# Fitting a helical minibinder to a YbaB/EbfC protein

How can a small protein cover a surface where oily and aromatic side chains sit among charged and hydrogen-bonding ones? That is the problem posed by this mostly helical site on a YbaB/EbfC family nucleoid-associated protein from Nocardia. All structures and outcomes here come from computation, not from experiment.

Target: MDYLDRWNEEQRRVAQDWRCKNHQIQLALAQIAARASSRHGELSATVDAHGKVTDLRITPQALRLGEIQLRKALLEAIQRAQSEAQQQVEAITRPYTEEPATITAMTFIRNILGPST

Starting binder: SKELLEQFKILLNALFAMAAMTIDDPTQARLKKLIEEVEKIIQRYLKALKEGGDDDDDEEEEIRKEYNEIIDEAKEIDKSL

The predicted pose of the binder on its target:
Amino acid sequence: MDYLDRWNEEQRRVAQDWRCKNHQIQLALAQIAARASSRHGELSATVDAHGKVTDLRITPQALRLGEIQLRKALLEAIQRAQSEAQQQVEAITRPYTEEPATITAMTFIRNILGPST
Amino acid sequence: SKELLEQFKILLNALFAMAAMTIDDPTQARLKKLIEEVEKIIQRYLKALKEGGDDDDDEEEEIRKEYNEIIDEAKEIDKSL
């Protein structure tokens, strides 16, 4: 097997390994349903990997809040759920982003892209 | 010839990394398309090296032009991340 054939086989192997890893990462991200509650448990929100609110759960206590406290509880639940979703995204991607090959590639692309502007 | 192959490898690895870290579905699709384009260029270049050697200036010039266009698109995507 000559040099070009060995180079091509190695590059195809690397690309296939990436496709498998990327597929697994995307499946895990698609399953994120991060839930969090307001401080006193009046509301809970569910958020996906993109930070989109996909569900709200409301207790009778939330129905008895006035306008100001209801707004506050809603924002609290959503913001906490978004923080939890972000933490789950980071946990899923961290093993890949900490690989030496990934660090090397990102360093190179940022140097090829030139200085920050 | 070996220099350009290393440049393809570097570009692919950068595109791989960008795609794996992107949660945006349209951006993920753009990156996968660029990866496929680089893979096609690689196969064209390997074929040219086996059949005509390094001195096929017209084919290598066209491949370098396509490579630079892919780099420009990757730069655009990186700025938006």
């Amino acid at each position: 097997m000559d040099y070009l054939d060995r180079w091509n086989e190695e590059q195809r192997r690397v690309a296939q390994d990436w496709r498998c890893k990327n597929h697994q990462i995307q499946l895990a991200l698609a399953q994120i349903a991060a839930r969090a509650s307001s401080r006193h448990g009046e509301l809970s929100a569910t958020v996906d990997a993109h930070g989109k609110v996909t569900d709200l759960r409301i207790t009778p206590q939330a129905l008895r809040l006035g306008e100001i406290q209801l707004r506050k509880a809603l924002l609290e639940a959503i913001q906490r759920a978004q923080s939890e979703a972000q933490q789950q995204v980071e946990a899923i991607t961290r093993p890949y982003t900490e690989e030496p090959a990934t660090i090397t590639a990102m360093t190179f692309i940022r140097n090829i892209l030139g200085p920050s502007t | 010839s070996k220099e350009l192959l290393e440049q393809f490898k570097i570009l692919l690895n950068a595109l791989f990394a960008m795609a794996a870290m992107t949660i945006d579905d349209p951006t993920q699709a753009r990156l996968k398309k660029l990866i496929e384009e680089v893979e096609k260029i690689i196969q064209r270049y390997l074929k040219a090296l086996k059949e005509g050697g390094d001195d096929d200036d017209d084919e290598e010039e066209e491949i370098r032009k396509e490579y630079n266009e892919i780099i420009d698109e990757a730069k655009e995507i990186d700025k938006s991340l």

The binder has 81 residues. Helix 1 lies against target W7, W18, M106 and F108, helix 2 meets target L4, D5 and R19, and helix 3 reaches target L113. Each mutant changes the parent, meaning the best binder so far.

## Mutant 1

What do E to R at position 6 and L to I at position 11 do?

Predicted binding is essentially unchanged, so the parent stays. On helix 1, R6 gains a glancing contact with target F108, and I11 sits closer to target I109 than leucine does, with no evident net benefit.

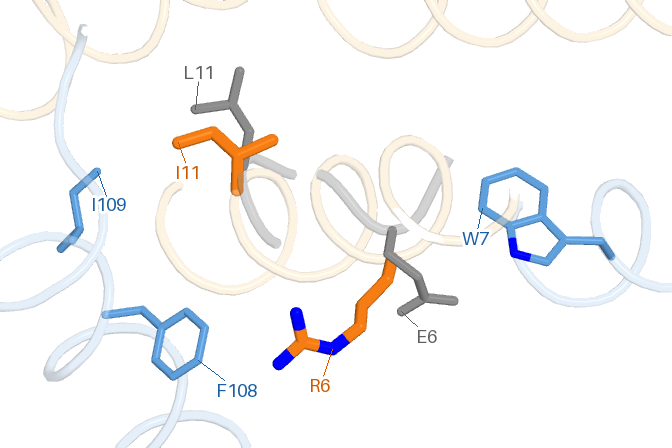
L to I at position 11 and E to R at position 6 (old gray, new orange), with target W7, F108 and I109 (blue). The close-ups each come from a single predicted structure, whose polar contacts are dashed; the discussion ignores those that don't recur across predictions.

## Mutant 2

What about L to V at position 12 with K to F at position 50?

Predicted affinity stays about level, and neither mutation is kept. The shorter V12 draws back from target Q11. On helix 2, F50 exchanges lysine's contact with target L4 and salt bridge to target D5 for contact with target M1, which may compensate.

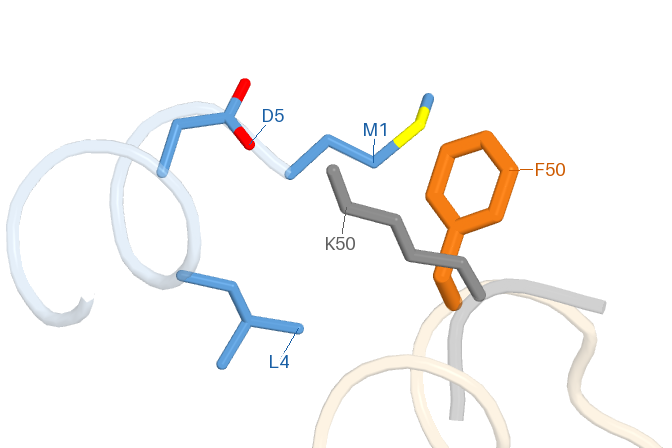
K to F at position 50, with target M1, L4 and D5.

## Mutant 3

How do Q to A at position 7 and I to L at position 71 fare?

The modelled interaction gets stronger, and this becomes the parent. Position 7 makes no lasting target contact either way, while L71 on helix 3 newly grazes target F108 and I109. Binder N13 gains a hydrogen bond to target W18, and binder F16 reaches target R19 and moves its backbone hydrogen bond from target W18 to N22. The benefit may come indirectly, from helix 1 settling differently.

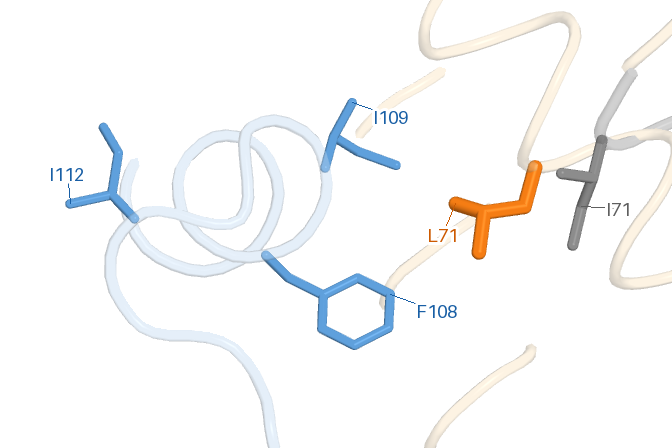
I to L at position 71, with target F108, I109 and I112.

## Mutant 4

What follows from F to L at position 16 and D to E at position 78?

Predicted binding is reduced. L16 still meets target A15 and W18 but loses R19 and N22. E78 keeps the salt bridge to target R110 and adds target M106 and I109, apparently too little to replace the aromatic ring.

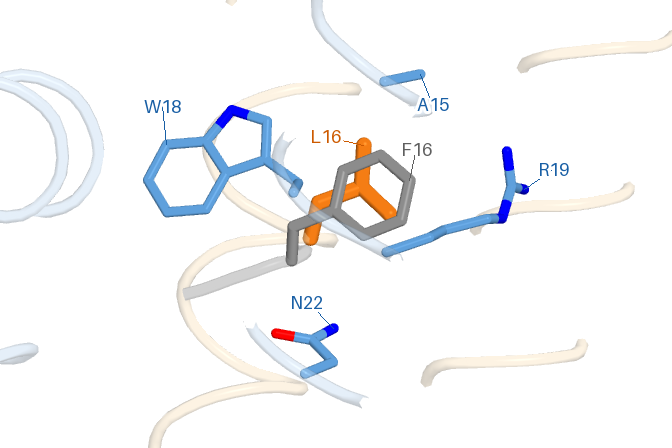
F to L at position 16, with target A15, W18, R19 and N22.

## Mutant 5

And L to K at position 5 with K to H at position 9?

This is a poorer predicted binder. K5 keeps target W7 and adds Y3, but H9 leaves W7 and only brushes target Q11. Less hydrocarbon covering that tryptophan may explain the loss.

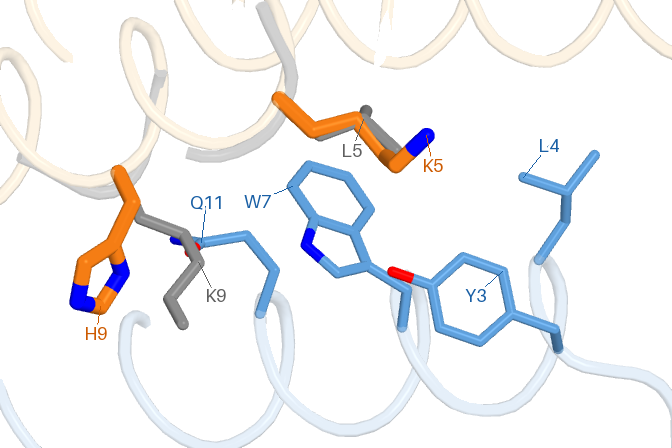
L to K at position 5 and K to H at position 9, with target Y3, L4, W7 and Q11.

## Mutant 6

What happens with I to K at position 35 and K to E at position 50?

Predicted affinity is lower. Position 35 only skims the target before and after. E50 loses target L4 and D5, plausibly because a negative side chain is repelled by the aspartate that lysine attracts.

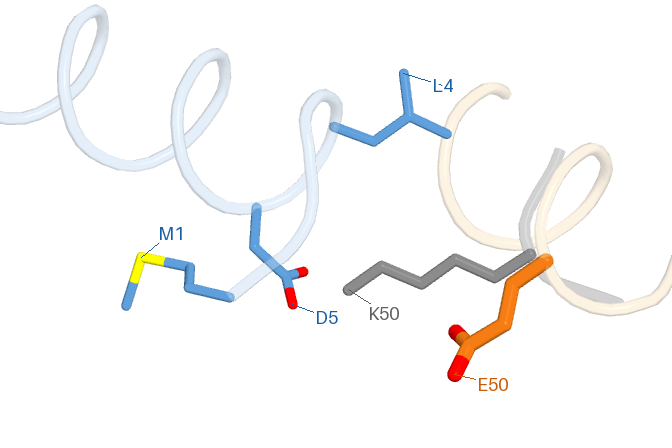
K to E at position 50, with target M1, L4 and D5.

## Mutant 7

How about M to D at position 18 with K to R at position 50?

The modelled interaction gets weaker. R50 preserves lysine's contacts, so the likelier cause is D18, which replaces methionine's nonpolar fit against target M106 with a short, charged group that hardly reaches it.

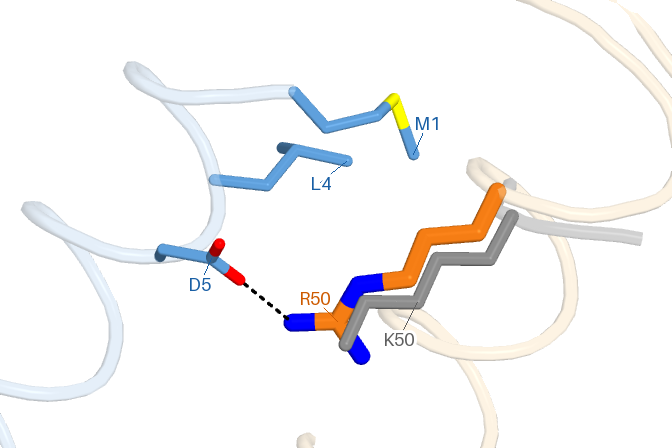
K to R at position 50, with target M1, L4 and D5.

## Mutant 8

What comes of L to W at position 5 and I to K at position 23?

Predicted binding is reduced. W5 keeps target W7 and adds L4, but K23, in the loop after helix 1, leaves target L29 and H50 for A49. Losing that hydrophobic fit may matter, though the bulky tryptophan could also displace helix 1.

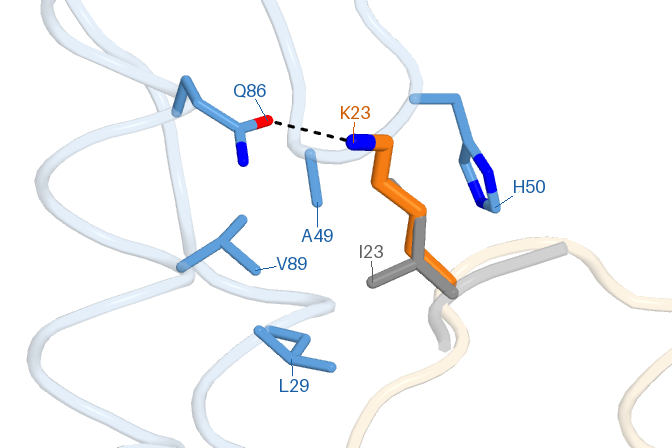
I to K at position 23, with target L29, A49, H50, Q86 and V89.

## Mutant 9

Where do L to V at position 11 and E to K at position 39 lead?

They give a poorer predicted binder. Position 11 remains in light contact with target I109. On helix 2, the salt bridge from E39 to target R19 gives way to neighbouring positive charges, which probably repel.

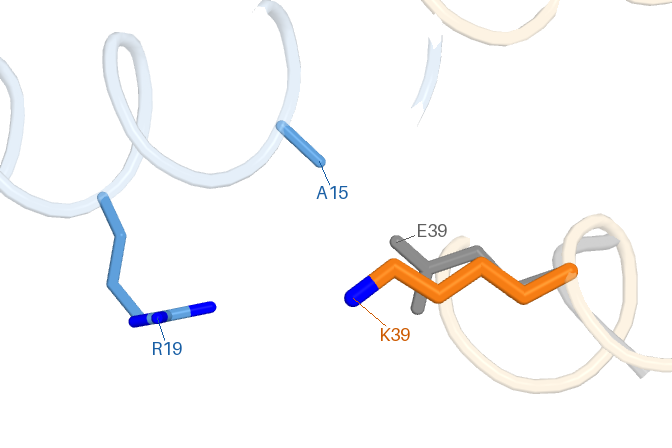
E to K at position 39, with target A15 and R19.

## Mutant 10

What is the effect of K to S at position 9 and L to A at position 46?

Predicted affinity is lower. S9 trades contact with target W7 for a hydrogen bond to target Q11. L46 rests against target L4, W7 and N8, whereas alanine only grazes L4 and N8. Both mutations uncover W7, a likely cost.

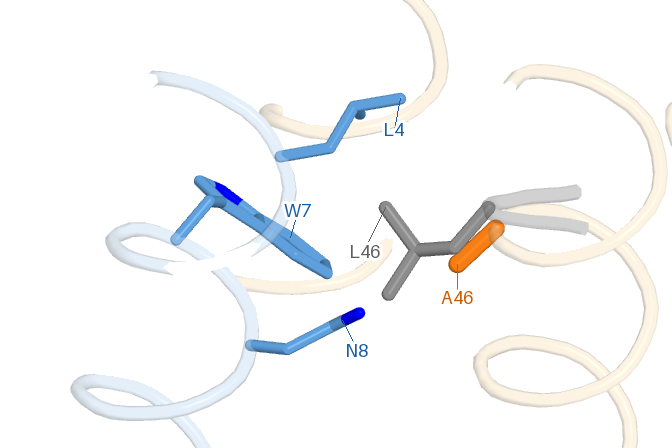
L to A at position 46, with target L4, W7 and N8.

## Mutant 11

What if F to L at position 16 accompanies Y to F at position 67?

The modelled interaction gets much weaker. L16 again loses target R19 and N22, and F67 loses tyrosine's faint contact with target F108. Binder D78 also packs less against target R110. These changes do not clearly explain so large a drop.

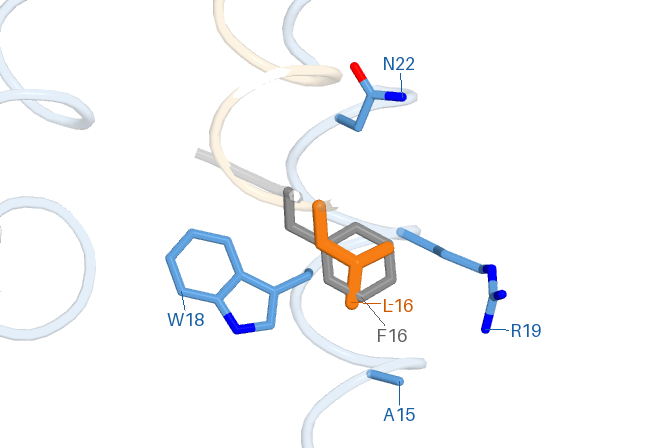
F to L at position 16, with target A15, W18, R19 and N22.

## Mutant 12

What do I to L at position 10 and A to I at position 19 bring?

Predicted binding is improved, making this the new parent. L10 keeps the contact with target F108, while I19 rests against target N22, which alanine scarcely reaches. Binder A17 regains target M106 and binder I23 hydrogen-bonds through its backbone to target H50, although binder A14 loses contacts. Isoleucine may fill spare room, but either mutation could be responsible.

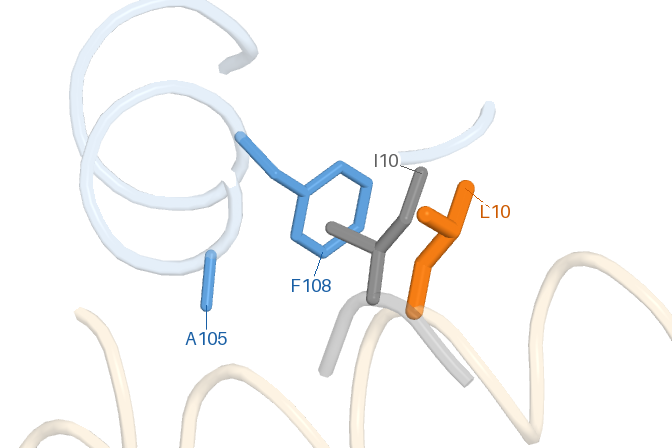
I to L at position 10, with target A105 and F108.

## Mutant 13

How do K to F at position 2 and N to K at position 13 compare with the parent?

The mutant is a poorer predicted binder. Position 2 meets target Y3 either way. K13 gives up asparagine's hydrogen bond to target W18 and lies against target A105 instead, suggesting that the short amide fits better.

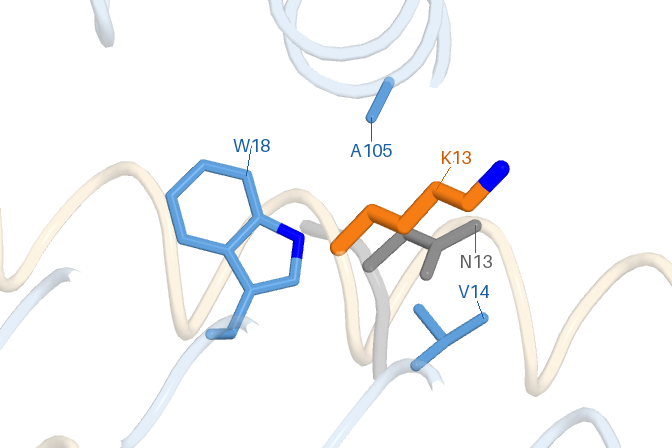
N to K at position 13, with target V14, W18 and A105.

## Mutant 14

What results from L to V at position 5 and L to D at position 46?

Predicted affinity is far lower. V5 retains target W7 and adds Y3. D46 hydrogen-bonds to target N8 but abandons leucine's nonpolar contacts and puts a negative charge near target D5, probably a double penalty.

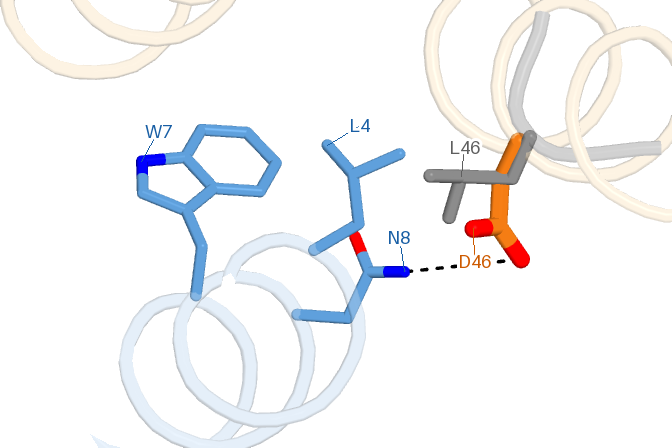
L to D at position 46, with target L4, W7 and N8.

## Mutant 15

And K to F at position 9 with F to L at position 16?

Predicted binding is sharply reduced. F9 keeps target W7 and adds Q11. L16 holds target R19 this time, but its backbone bond to target N22 goes, as does binder I19's contact there. Every L16 mutant lacks that bond, hinting that phenylalanine helps position helix 1.

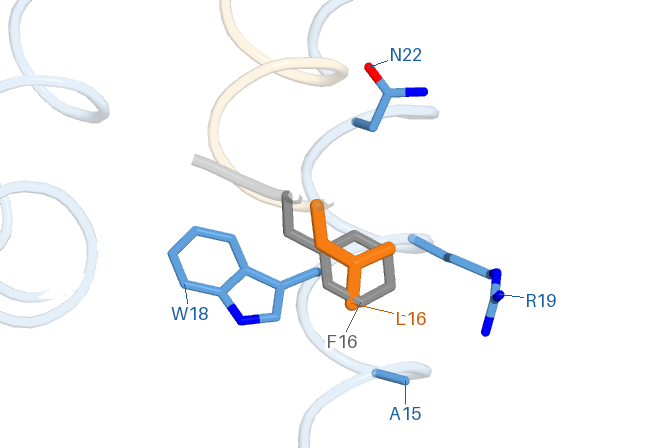
F to L at position 16, with target A15, W18, R19 and N22.

## Mutant 16

What about A to L at position 17 with A to N at position 20?

The modelled interaction gets far weaker. L17 keeps target W18 and T102 but loses M106. N20 turns light contacts into a hydrogen bond with target N22 and packing against target I25, yet binder F16 and I19 lose their hold on N22. The larger side chains may wedge the helices apart.

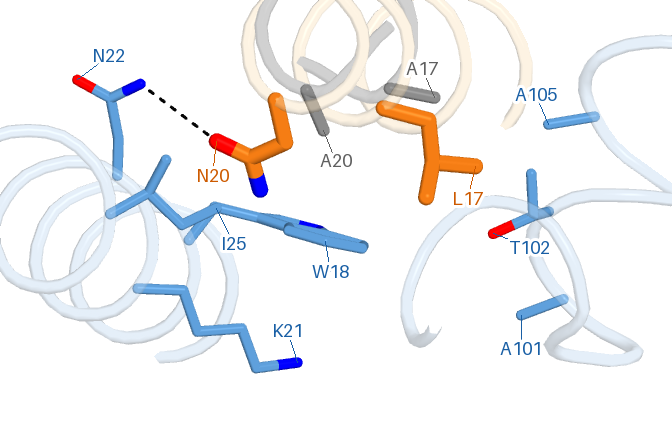
A to L at position 17 and A to N at position 20, with target W18, N22, I25 and T102.

## What does this target want from a binder?

The best design is mutant 12, a far better predicted binder than the start, with a confidently modelled interface. It carries A7 and L71 from mutant 3, plus L10 and I19.

Final binder: SKELLEAFKLLLNALFAMIAMTIDDPTQARLKKLIEEVEKIIQRYLKALKEGGDDDDDEEEEIRKEYNEILDEAKEIDKSL

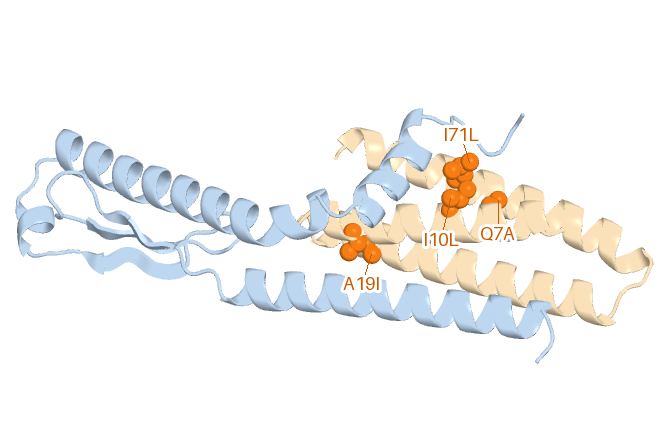
The final complex, with the target pale blue, the binder pale orange and side chains that differ from the start as orange spheres.

Because mutations come in pairs, preferences at single positions are inferences. On binder helix 1, the predictions favor aromatic F16 and hydrogen-bonding N13 beside target W18, hydrophobic L10, M18 and I19, and small residues at 17 and 20. They also favor nonpolar I23 in the binder's loop, and cover for target W7 from binder L5, K9 and L46. On helix 2, they favor an acid at 39 facing target R19 and lysine at 50 facing target D5, though phenylalanine seems tolerated at 50.

The predictions disfavor like charges facing each other, charged residues at binder positions 18, 23 or 46, smaller side chains at 16 or 46, and added bulk at 17 and 20 together.